Substitutions in an antibody Fv designed against the minor tail protein

The target was the minor tail protein, possibly a single domain of it.

Target sequence: MENTEETLFLVGDEVEVVWSDSMRIEWIGFRATVMPWPEGEEQYEDGLLQNWLKPAYNRPDGFGMSEFMWPTKNLIKVG

Starting Fv, with heavy and light chains each numbered sequentially: VH: QVQLLESGAVLARPGTSVKISCKASGFRIFFYPIHWVKQRPGQGLEWIGGNLASDDKTMYDPKFQGRVTITADTSTSTVFMELSSLRSEDTAVYYCARRDMSSFDYWGQGTLVTVSS VL: DIQMTQSPSSLSASVGDRVTITCKASQDISNVLSWYQQKPEKAPKSLIYYANHLADGVPSRFSGSGSGTDYTLTISSLQPEDFATYYCLQLYGSPYTFGGGTKVEIK

Computed backbone of the complex, before any changes:
């Protein structure tokens, strides 16, 4: 199924995590910026449209708060 | 189901190189960093380095810089670690592990490398 | 480099005991700390992530606490299957570092 029924976020949008389908529940309320989806990669995981997010925190090493994948249904646009 | 499957044990001579593979299933290595961890017999865990294919970013502990090369092949879902100029202290089990933000949440079964003259 | 000082290095305890293991970081690591259990000749297993969140499938007798530089793993009632070595790991700053480990032996 094409994800024409879900809210689309634009690159640069500020979003908030409002739910987690996994053990990463500590990030509910977390703020992030929508990044360009990597070219050539499927944007669906388990039938859910995913977003590539950069955390609001600026960390030097890149692995501590790396960009991460999160489903659209568990995000809201803020700001 | 997330799984990391490492290549088989290696017996190597000092001064040679070894290349270990870590094949991922149940997730895409493009989106999750894969790290490598060393454990000498009877010793603790030591971080070697990691790779995130989406950023084409590789980081190493300085103790291994210059001898270790970590690479990824997203088309085969496989990460490799090559360790060169092998020494006796390189005898260890080498684990690959997936990073999910604050933890290594899934680990390979480990690859024993034995370096003997 | 961020150093992780884990204590004790070993302990002996009886089934049913409360066991406490600590890790102290040389600087604030903002809860980017995880705990692992390793049994002999097996890969480590994730127990706790982000200082105090239980990994999937881990029994509720395990818990994590702490913040800043001081972190604790607690086993509320030790079971025979908890004989293992436990490690903390900081993933806050490269190079990433493990604690020295705590070997838990059944008395």
């Amino acid at each position: 199924m094409e994800n024409t029924e879900e809210t689309l976020f634009l690159v640069g949008d500020e979003v908030e995590v409002v739910w987690s389908d996994s053990m990463r529940i500590e990030w509910i309320g977390f703020r992030a910026t929508v990044m360009p989806w990597p070219e050539g990669e499927e944007q669906y995981e388990d039938g859910l449209l995913q977003n590539w997010l950069k955390p609001a925190y600026n960390r030097p090493d890149g692995f501590g708060m790396s960009e991460f994948m999160w489903p659209t249904k568990n995000l809201i646009k803020v700001g | 189901q997330v799984q990391l499957l490492e290549s088989g044990a290696v017996l190597a001579r000092p001064g040679t190189s070894v290349k270990i593979s870590c094949k991922a299933s149940g997730f895409r290595i493009f989106f999750y960093p894969i790290h490598w961890v060393k454990q000498r017999p009877g010793q603790g865990l030591e971080w070697i380095g990691g790779n995130l294919a989406s950023d084409d970013k590789t980081m190493y502990d300085p103790k291994f810089q210059g001898r270790v090369t970590i690479t990824a092949d997203t088309s085969t879902s496989t990460v490799f670690m090559e360790l060169s100029s092998l020494r006796s202290e390189d005898t260890a089990v080498y684990y690959c592990a997936r990073r999910d933000m604050s933890s290594f949440d899934y680990w390979g079964q480990g690859t024993l490398v034995t370096v003997s003259s | 480099d961020i150093q992780m000082t884990q204590s004790p290095s070993s302990l002996s305890a009886s089934v049913g005991d409360r066991v406490t293991i600590t890790c102290k970081a040389s600087q604030d690591i903002s809860n980017v700390l995880s705990w692992y259990q390793q049994k002999p000749e097996k890969a480590p297993k994730s127990l706790i992530y982000y200082a105090n969140h239980l990994a999937d499938g881990v029994p509720s007798r395990f818990s994590g606490s702490g913040s800043g530089t001081d972190y604790t793993l607690t086993i509320s009632s030790l079971q025979p299957e908890d004989f293992a070595t436990y490690y903390c790991l900081q993933l806050y700053g490269s190079p990433y570092t493990f604690g020295g480990g705590t070997k838990v032996e059944i008395k």

All structures and binding outcomes described here were computed, and none was measured in an experiment.

(1) The first variant carried heavy S103A, in CDR-H3, where the serine had only grazed target Arg24. It ranked higher than the starting design and became the incumbent. The alanine lay in marginal contact with target Met23. Elsewhere, heavy Asp55 gained a hydrogen bond to the backbone of target Ser66 and light Tyr49 settled against target Ile25, while heavy Arg99 and light Tyr49 lost hydrogen bonds to the target backbone. The serine hydroxyl was apparently dispensable, but this mixed exchange of contacts did not clearly explain the gain.

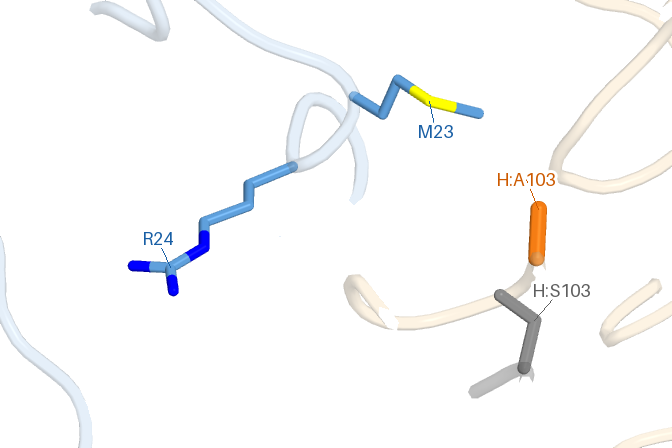
Heavy S103A beside target Met23 and Arg24, with the old side chain in gray, the new one in orange and target residues in blue. Throughout, dashed lines are the polar contacts of just the one model drawn; only those that persist from model to model count as bonds in the text.

(2) Heavy M101G removed a CDR-H3 side chain that had rested against target Arg24, Glu26, Trp27, Phe63 and Phe68. The substitution was predicted to stabilize the complex and was carried forward. Glycine made only glancing contact with target Arg24 and Glu26, but heavy Asp100 now hydrogen-bonded to target Ser22, and heavy Lys57 to the backbone of target Gly62. Despite its many contacts, the methionine may have crowded the interface, or glycine's flexibility may have let the loop seat more comfortably.

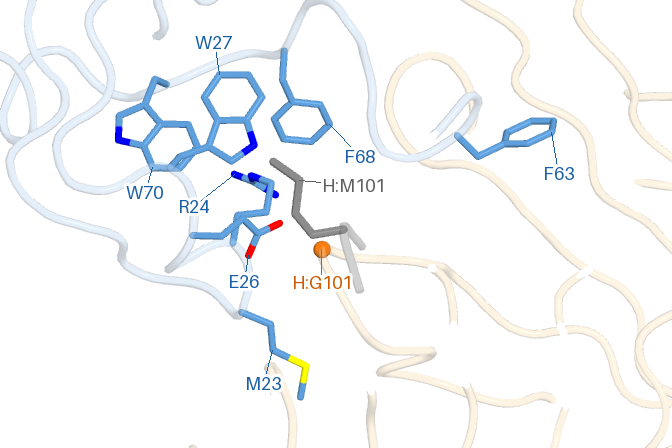
Heavy M101G with surrounding target residues, including Arg24, Glu26, Trp27, Phe63 and Phe68.

(3) Heavy D100Q/G101L altered adjacent CDR-H3 positions. Heavy Asp100 had hydrogen-bonded to target Ser22 and lain against target Arg24 in a salt bridge, while heavy Gly101 had brushed target Arg24 and Glu26. The variant ranked lower than the incumbent and was discarded. The glutamine contacted target Met23 without either polar interaction, and the leucine lay against target Arg24 and Trp27. Heavy Lys57 also lost its bond to the backbone of target Gly62. Removing the carboxylate and restoring bulk were both plausible costs, and this variant could not separate them.

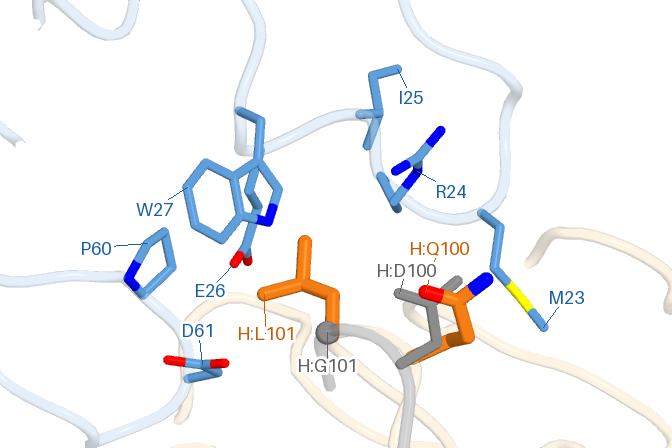
Heavy D100Q/G101L near target Met23, Arg24, Glu26 and Trp27.

(4) The next variant combined heavy Y32Q, in CDR-H1, with light Y96F, in CDR-L3. Heavy Tyr32 had been in faint contact with target Arg24, Glu45 and Met69, and light Tyr96 had hydrogen-bonded to target Asp61 and leaned on target Phe63. This pair ranked far higher, and the variant became the incumbent. The glutamine had no persistent target contact, and the phenylalanine only skimmed target Asp61. Heavy Phe30 gained packing against target Trp52, and heavy Asp55 against target Ser66, although several other contacts were lost. Because both new residues touched the target less, the benefit was probably indirect, perhaps a resettling of the heavy-chain loops. It could not be assigned to either substitution.

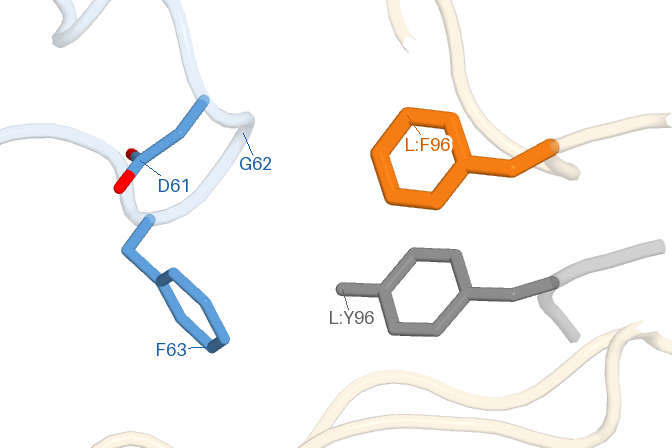
Light Y96F beside target Asp61, Gly62 and Phe63.

(5) Heavy D56G replaced a CDR-H2 aspartate that had no lasting contact with the target. The ranking was essentially unchanged, and the incumbent was retained. Glycine made no contact either, and neighboring heavy Asp55 ceased to pack against target Ser66. A side chain that did not reach the target evidently mattered little here.

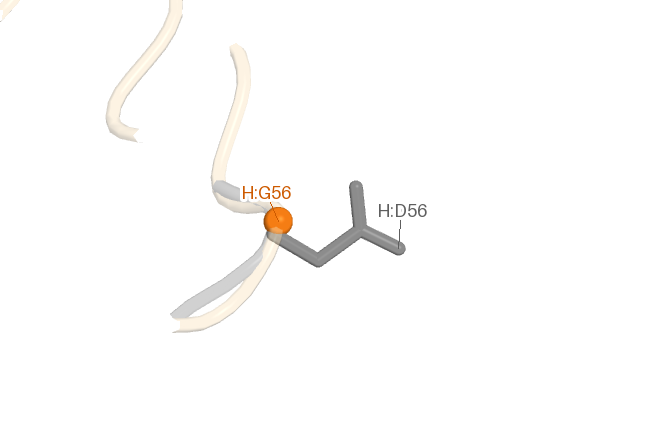
Heavy D56G, with no target residue close enough to be drawn.

(6) Heavy D100Q was then tested alone. In the current incumbent, the aspartate hydrogen-bonded to target Ser22 and to the backbone of target Met23, and also packed against that methionine. The model predicted that the substitution would destabilize the complex, and it was not kept. Glutamine preserved the packing but neither hydrogen bond. A short, charged acceptor probably fitted this target loop better than a longer, neutral amide, which may also have accounted for some of the loss in variant 3.

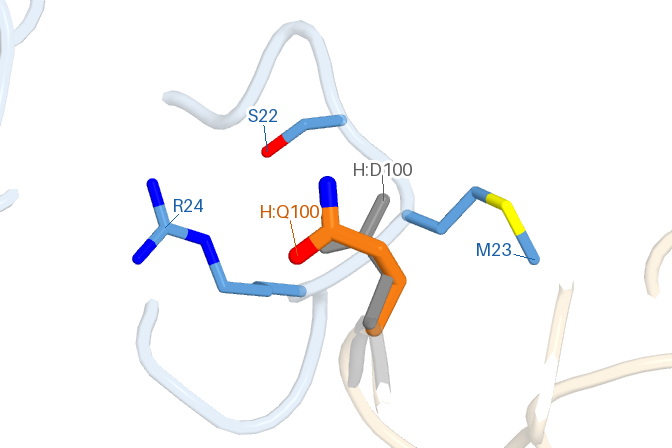
Heavy D100Q beside target Ser22, Met23 and Arg24.

(7) Heavy G101L was paired with light F96Y, a return to the original tyrosine. Heavy Gly101 had lightly contacted target Met23, Arg24 and Glu26, and light Phe96 had just reached target Asp61. The variant ranked far lower and was rejected. The leucine pressed against target Arg24, Glu26 and Trp27, while the tyrosine did not recover its earlier hydrogen bond to target Asp61. Heavy Asp100 lost its bond to the backbone of target Met23, and heavy Lys57 its bond to target Ser66. As in variant 2, bulk at heavy position 101 appeared to compete with nearby polar contacts, although the tyrosine could have shared the blame.

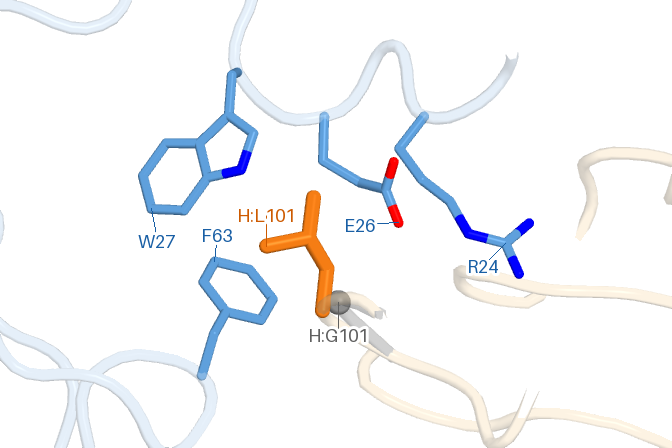
Heavy G101L near target Arg24, Glu26, Trp27 and Phe63, with the old binder laid onto the new pose.

(8) Heavy L52T changed a CDR-H2 leucine that had packed against target Phe63. A large destabilization of the complex was predicted, so the leucine stayed. Threonine contacted target Met65 instead, heavy Lys57 lost its hydrogen bond to the backbone of target Phe63, and heavy Asp55 no longer packed against target Ser66. The smaller, more polar side chain probably failed to cover the aromatic ring, loosening the rest of CDR-H2.

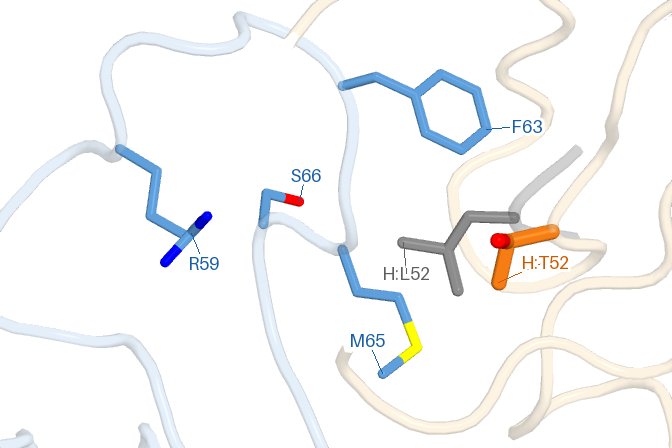
Heavy L52T near target Arg59, Phe63, Met65 and Ser66.

(9) Heavy D100Y placed an aromatic ring where the aspartate had bonded to target Ser22 and the backbone of target Met23. This variant ranked below the incumbent and was set aside. Tyrosine lay against target Met23 and Arg24 and hydrogen-bonded to the arginine. The added surface and new bond apparently did not compensate for the carboxylate's lost interactions.

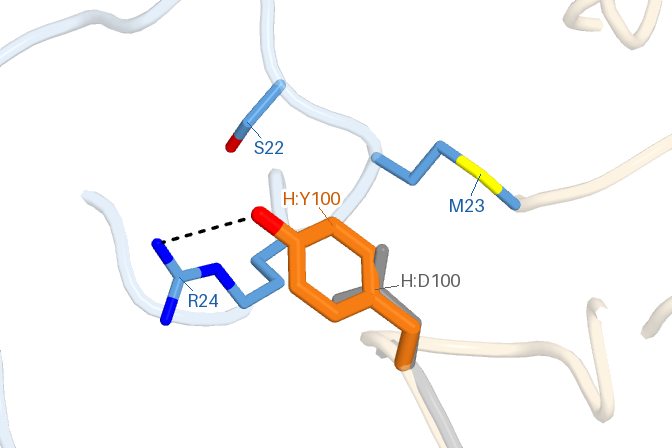
Heavy D100Y with target Ser22, Met23 and Arg24.

(10) Heavy L52Y/D100V replaced both the leucine resting on target Phe63 and the aspartate bonded to target Ser22 and Met23. The combination was predicted to destabilize the complex and was not adopted. The tyrosine contacted target Arg59, Phe63, Ser66 and Glu67, with hydrogen bonds to the arginine and to the glutamate's backbone, but heavy Lys57 lost its bond to target Ser66. The valine packed against target Met23 and Arg24 and had no polar side-chain group to offer. Since other replacements of heavy Asp100 had ranked lower by themselves, valine might have explained the result, leaving the effect of the tyrosine unresolved.

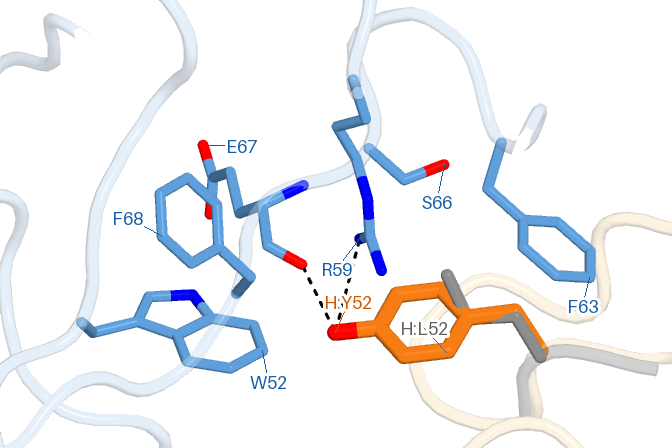
Heavy L52Y with nearby target residues, including Arg59, Phe63, Ser66 and Glu67.

(11) Heavy L52A shortened the side chain lying on target Phe63 to a methyl group. The variant fell far below the incumbent in rank and was dropped. Alanine had no sustained target contact, and heavy Lys57 lost its hydrogen bonds to target Ser66 and the backbone of target Phe63. Together with variant 8, this suggested that the position needed enough nonpolar bulk to reach the ring and support the neighboring lysine.

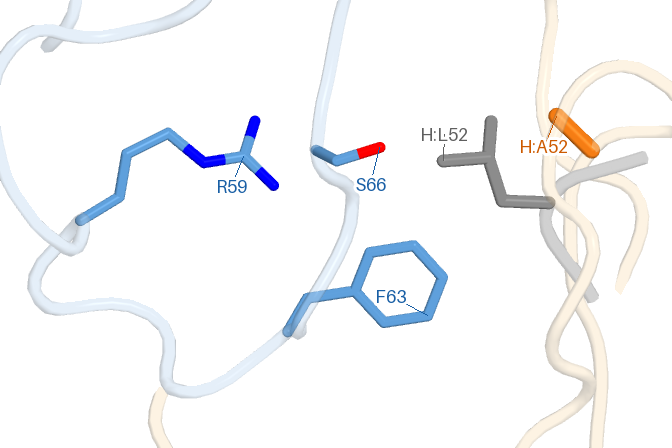
Heavy L52A near target Arg59, Phe63 and Ser66.

(12) Heavy F31I exchanged a CDR-H1 phenylalanine that had nestled among target Trp37, Pro38, Glu41, Trp52 and Met69. It ranked lower, and the phenylalanine was kept. Isoleucine reached only target Trp52 and Met69, and heavy Arg28 lost its hydrogen bond to the backbone of target Tyr44. Hydrophobicity alone seemed insufficient, as the branched side chain could not span the patch covered by the flat ring.

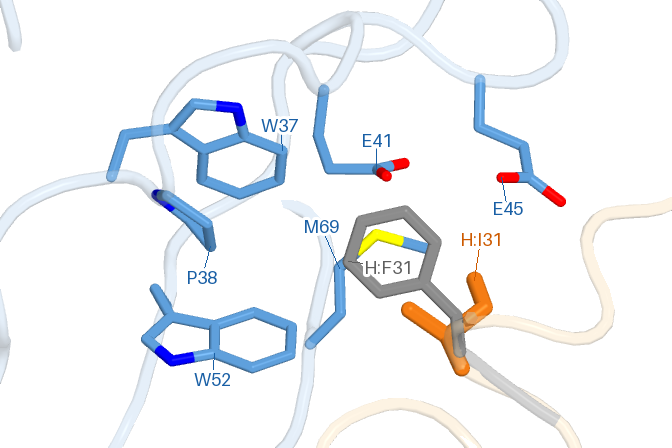
Heavy F31I among target Trp37, Pro38, Glu41, Glu45, Trp52 and Met69.

(13) Heavy R28K conserved the positive charge of a CDR-H1 arginine. That residue had formed salt bridges with target Glu41 and Glu45, packed against target Glu42, and hydrogen-bonded to the backbones of target Glu42 and Tyr44. The prediction was a less stable complex, and the incumbent stood. Lysine retained only the salt bridge to target Glu41. The broad guanidinium group could probably engage several acceptors in this acidic loop at once, which lysine's amine could not match.

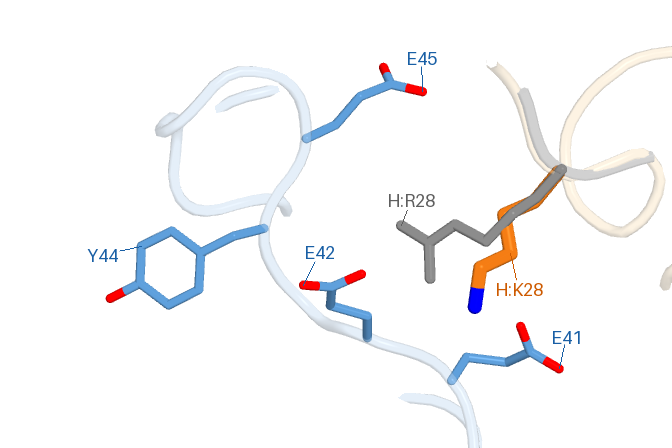
Heavy R28K beside target Glu41, Glu42, Tyr44 and Glu45.

(14) Light F96V removed the ring that had been in marginal contact with target Asp61. The variant ranked about level with the incumbent and did not replace it. Valine made no consistent target contact, while a backbone-to-backbone hydrogen bond appeared between heavy Ser102 and target Met23. An aromatic residue thus seemed unnecessary at this light-chain position.

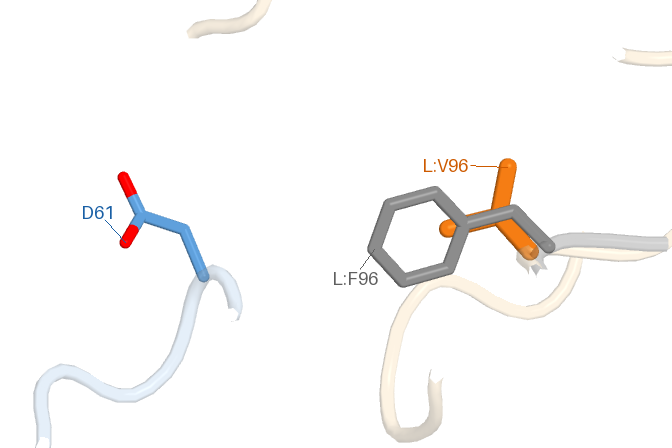
Light F96V near target Asp61.

(15) Heavy L52I substituted an isomer for the leucine in contact with target Phe63. No appreciable change in stability was predicted, and the incumbent was retained. Isoleucine still packed against the ring, although heavy Lys57 lost its hydrogen bond to target Ser66. Set against threonine and alanine, this suggested that size and hydrophobicity mattered more than branching, and that this particular lysine bond was expendable.

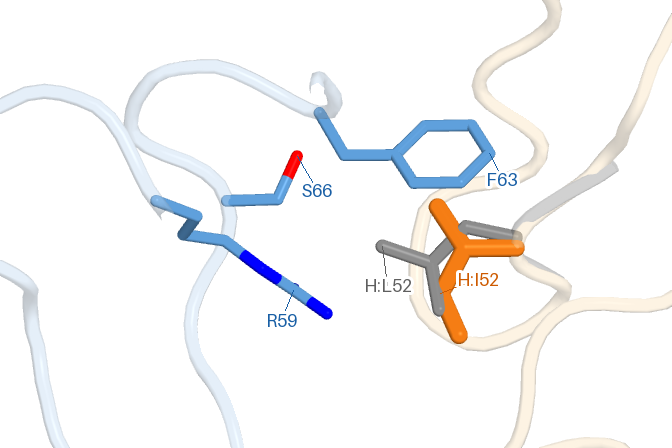
Heavy L52I near target Arg59, Phe63 and Ser66.

(16) Heavy F31K put a charged side chain in place of the ring that had contacted target Trp37, Pro38, Glu41, Trp52 and Met69. The variant ranked far lower and was not carried forward. Lysine contacted only target Met69 and formed no salt bridge with the nearby glutamates. Heavy Arg28 lost its interactions with target Tyr44 and Glu45, and heavy Ser54 its packing against target Trp52. Vacating this largely nonpolar patch probably unsettled the adjacent contacts as well.

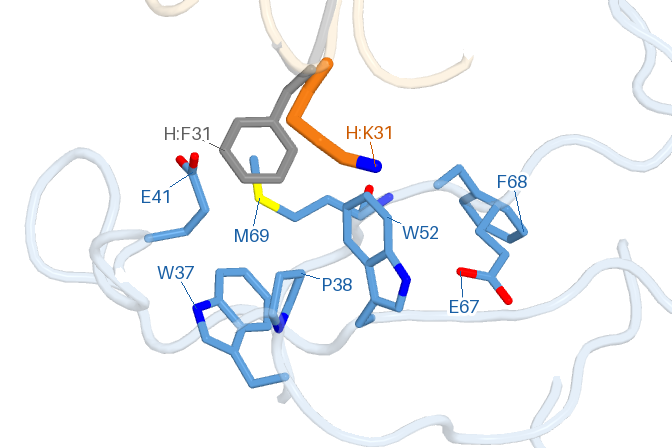
Heavy F31K with surrounding target residues, including Trp37, Pro38, Glu41, Trp52 and Met69.

(17) Heavy D100N was combined with light H53K, in CDR-L2. The aspartate had bonded to target Ser22 and the backbone of target Met23, and the histidine had rested on target Ile25. Together they were predicted to destabilize the complex, and neither was kept. The lysine maintained contact with target Ile25, whereas the asparagine packed against target Met23 without either hydrogen bond. Since asparagine is about the size of aspartate, this hinted that the charge itself mattered, although an effect of the lysine could not be excluded.

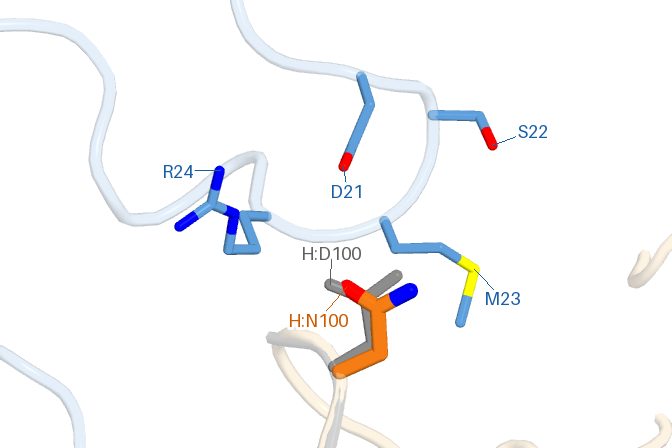
Heavy D100N beside target Asp21, Ser22, Met23 and Arg24.

(18) Heavy F31M/K57I altered CDR-H1 and CDR-H2 together. The phenylalanine had covered the patch around target Trp37 and Trp52, and the lysine had lain against target Phe63 while hydrogen-bonding to its backbone and to target Ser66. The variant ranked far below the incumbent and was discarded. Methionine reached only target Met69, and isoleucine kept the packing on target Phe63 without the hydrogen bonds. Heavy Arg28 again lost its interactions with target Tyr44 and Glu45, and heavy Phe30 parted from target Pro38. The resemblance to variant 16 pointed to loss of the ring as a likely cause, but the contribution of K57I was not isolated.

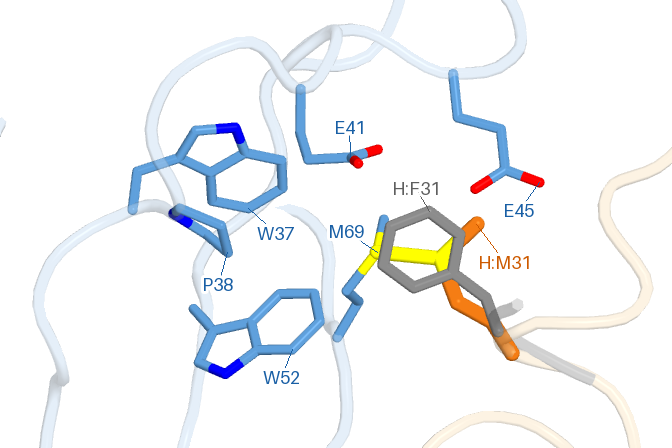
Heavy F31M among target Trp37, Pro38, Glu41, Glu45, Trp52 and Met69.

The best design overall was variant 4, which carried heavy Y32Q/M101G/S103A and light Y96F. It ranked far higher than the starting Fv, and its interface was predicted with confidence.

Final sequence: VH: QVQLLESGAVLARPGTSVKISCKASGFRIFFQPIHWVKQRPGQGLEWIGGNLASDDKTMYDPKFQGRVTITADTSTSTVFMELSSLRSEDTAVYYCARRDGSAFDYWGQGTLVTVSS VL: DIQMTQSPSSLSASVGDRVTITCKASQDISNVLSWYQQKPEKAPKSLIYYANHLADGVPSRFSGSGSGTDYTLTISSLQPEDFATYYCLQLYGSPFTFGGGTKVEIK

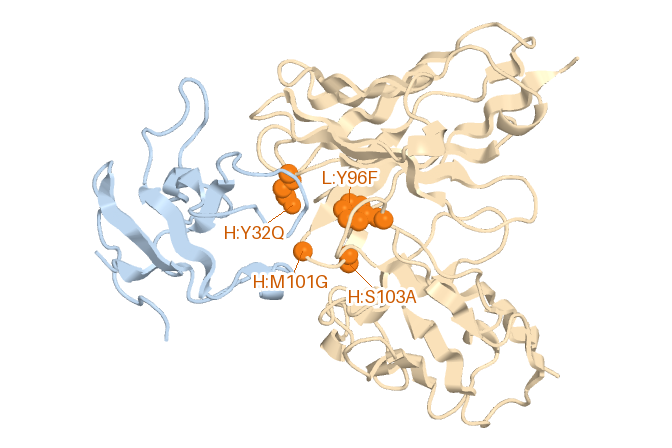
The whole final complex, with the target in pale blue, the binder in pale orange and side chains that differ from the start as orange spheres.

The predictions favored a binder anchored mainly by its heavy chain. In CDR-H1, they favored arginine at heavy position 28 for the acidic loop containing target Glu41 and Glu45, and phenylalanine at heavy position 31 for the patch around target Trp37, Trp52 and Met69. In CDR-H2, they favored leucine or isoleucine at heavy position 52 against target Phe63. In CDR-H3, they favored aspartate at heavy position 100 for target Ser22 and the backbone of target Met23, with glycine at 101 and alanine at 103. Heavy Phe30, heavy Lys57 and the light-chain contacts around target Ile25 also contributed to the modelled interface but were not tested individually. Heavy position 56 tolerated glycine, and light position 96 tolerated valine as well as phenylalanine.

The predictions argued against lysine at heavy position 28, loss of the ring at 31, small side chains at 52, loss of the carboxylate at 100 and bulk at 101. Larger side chains that added contacts in CDR-H3 brought no predicted benefit, and the higher-ranking designs kept the anchors while trimming the residues around them.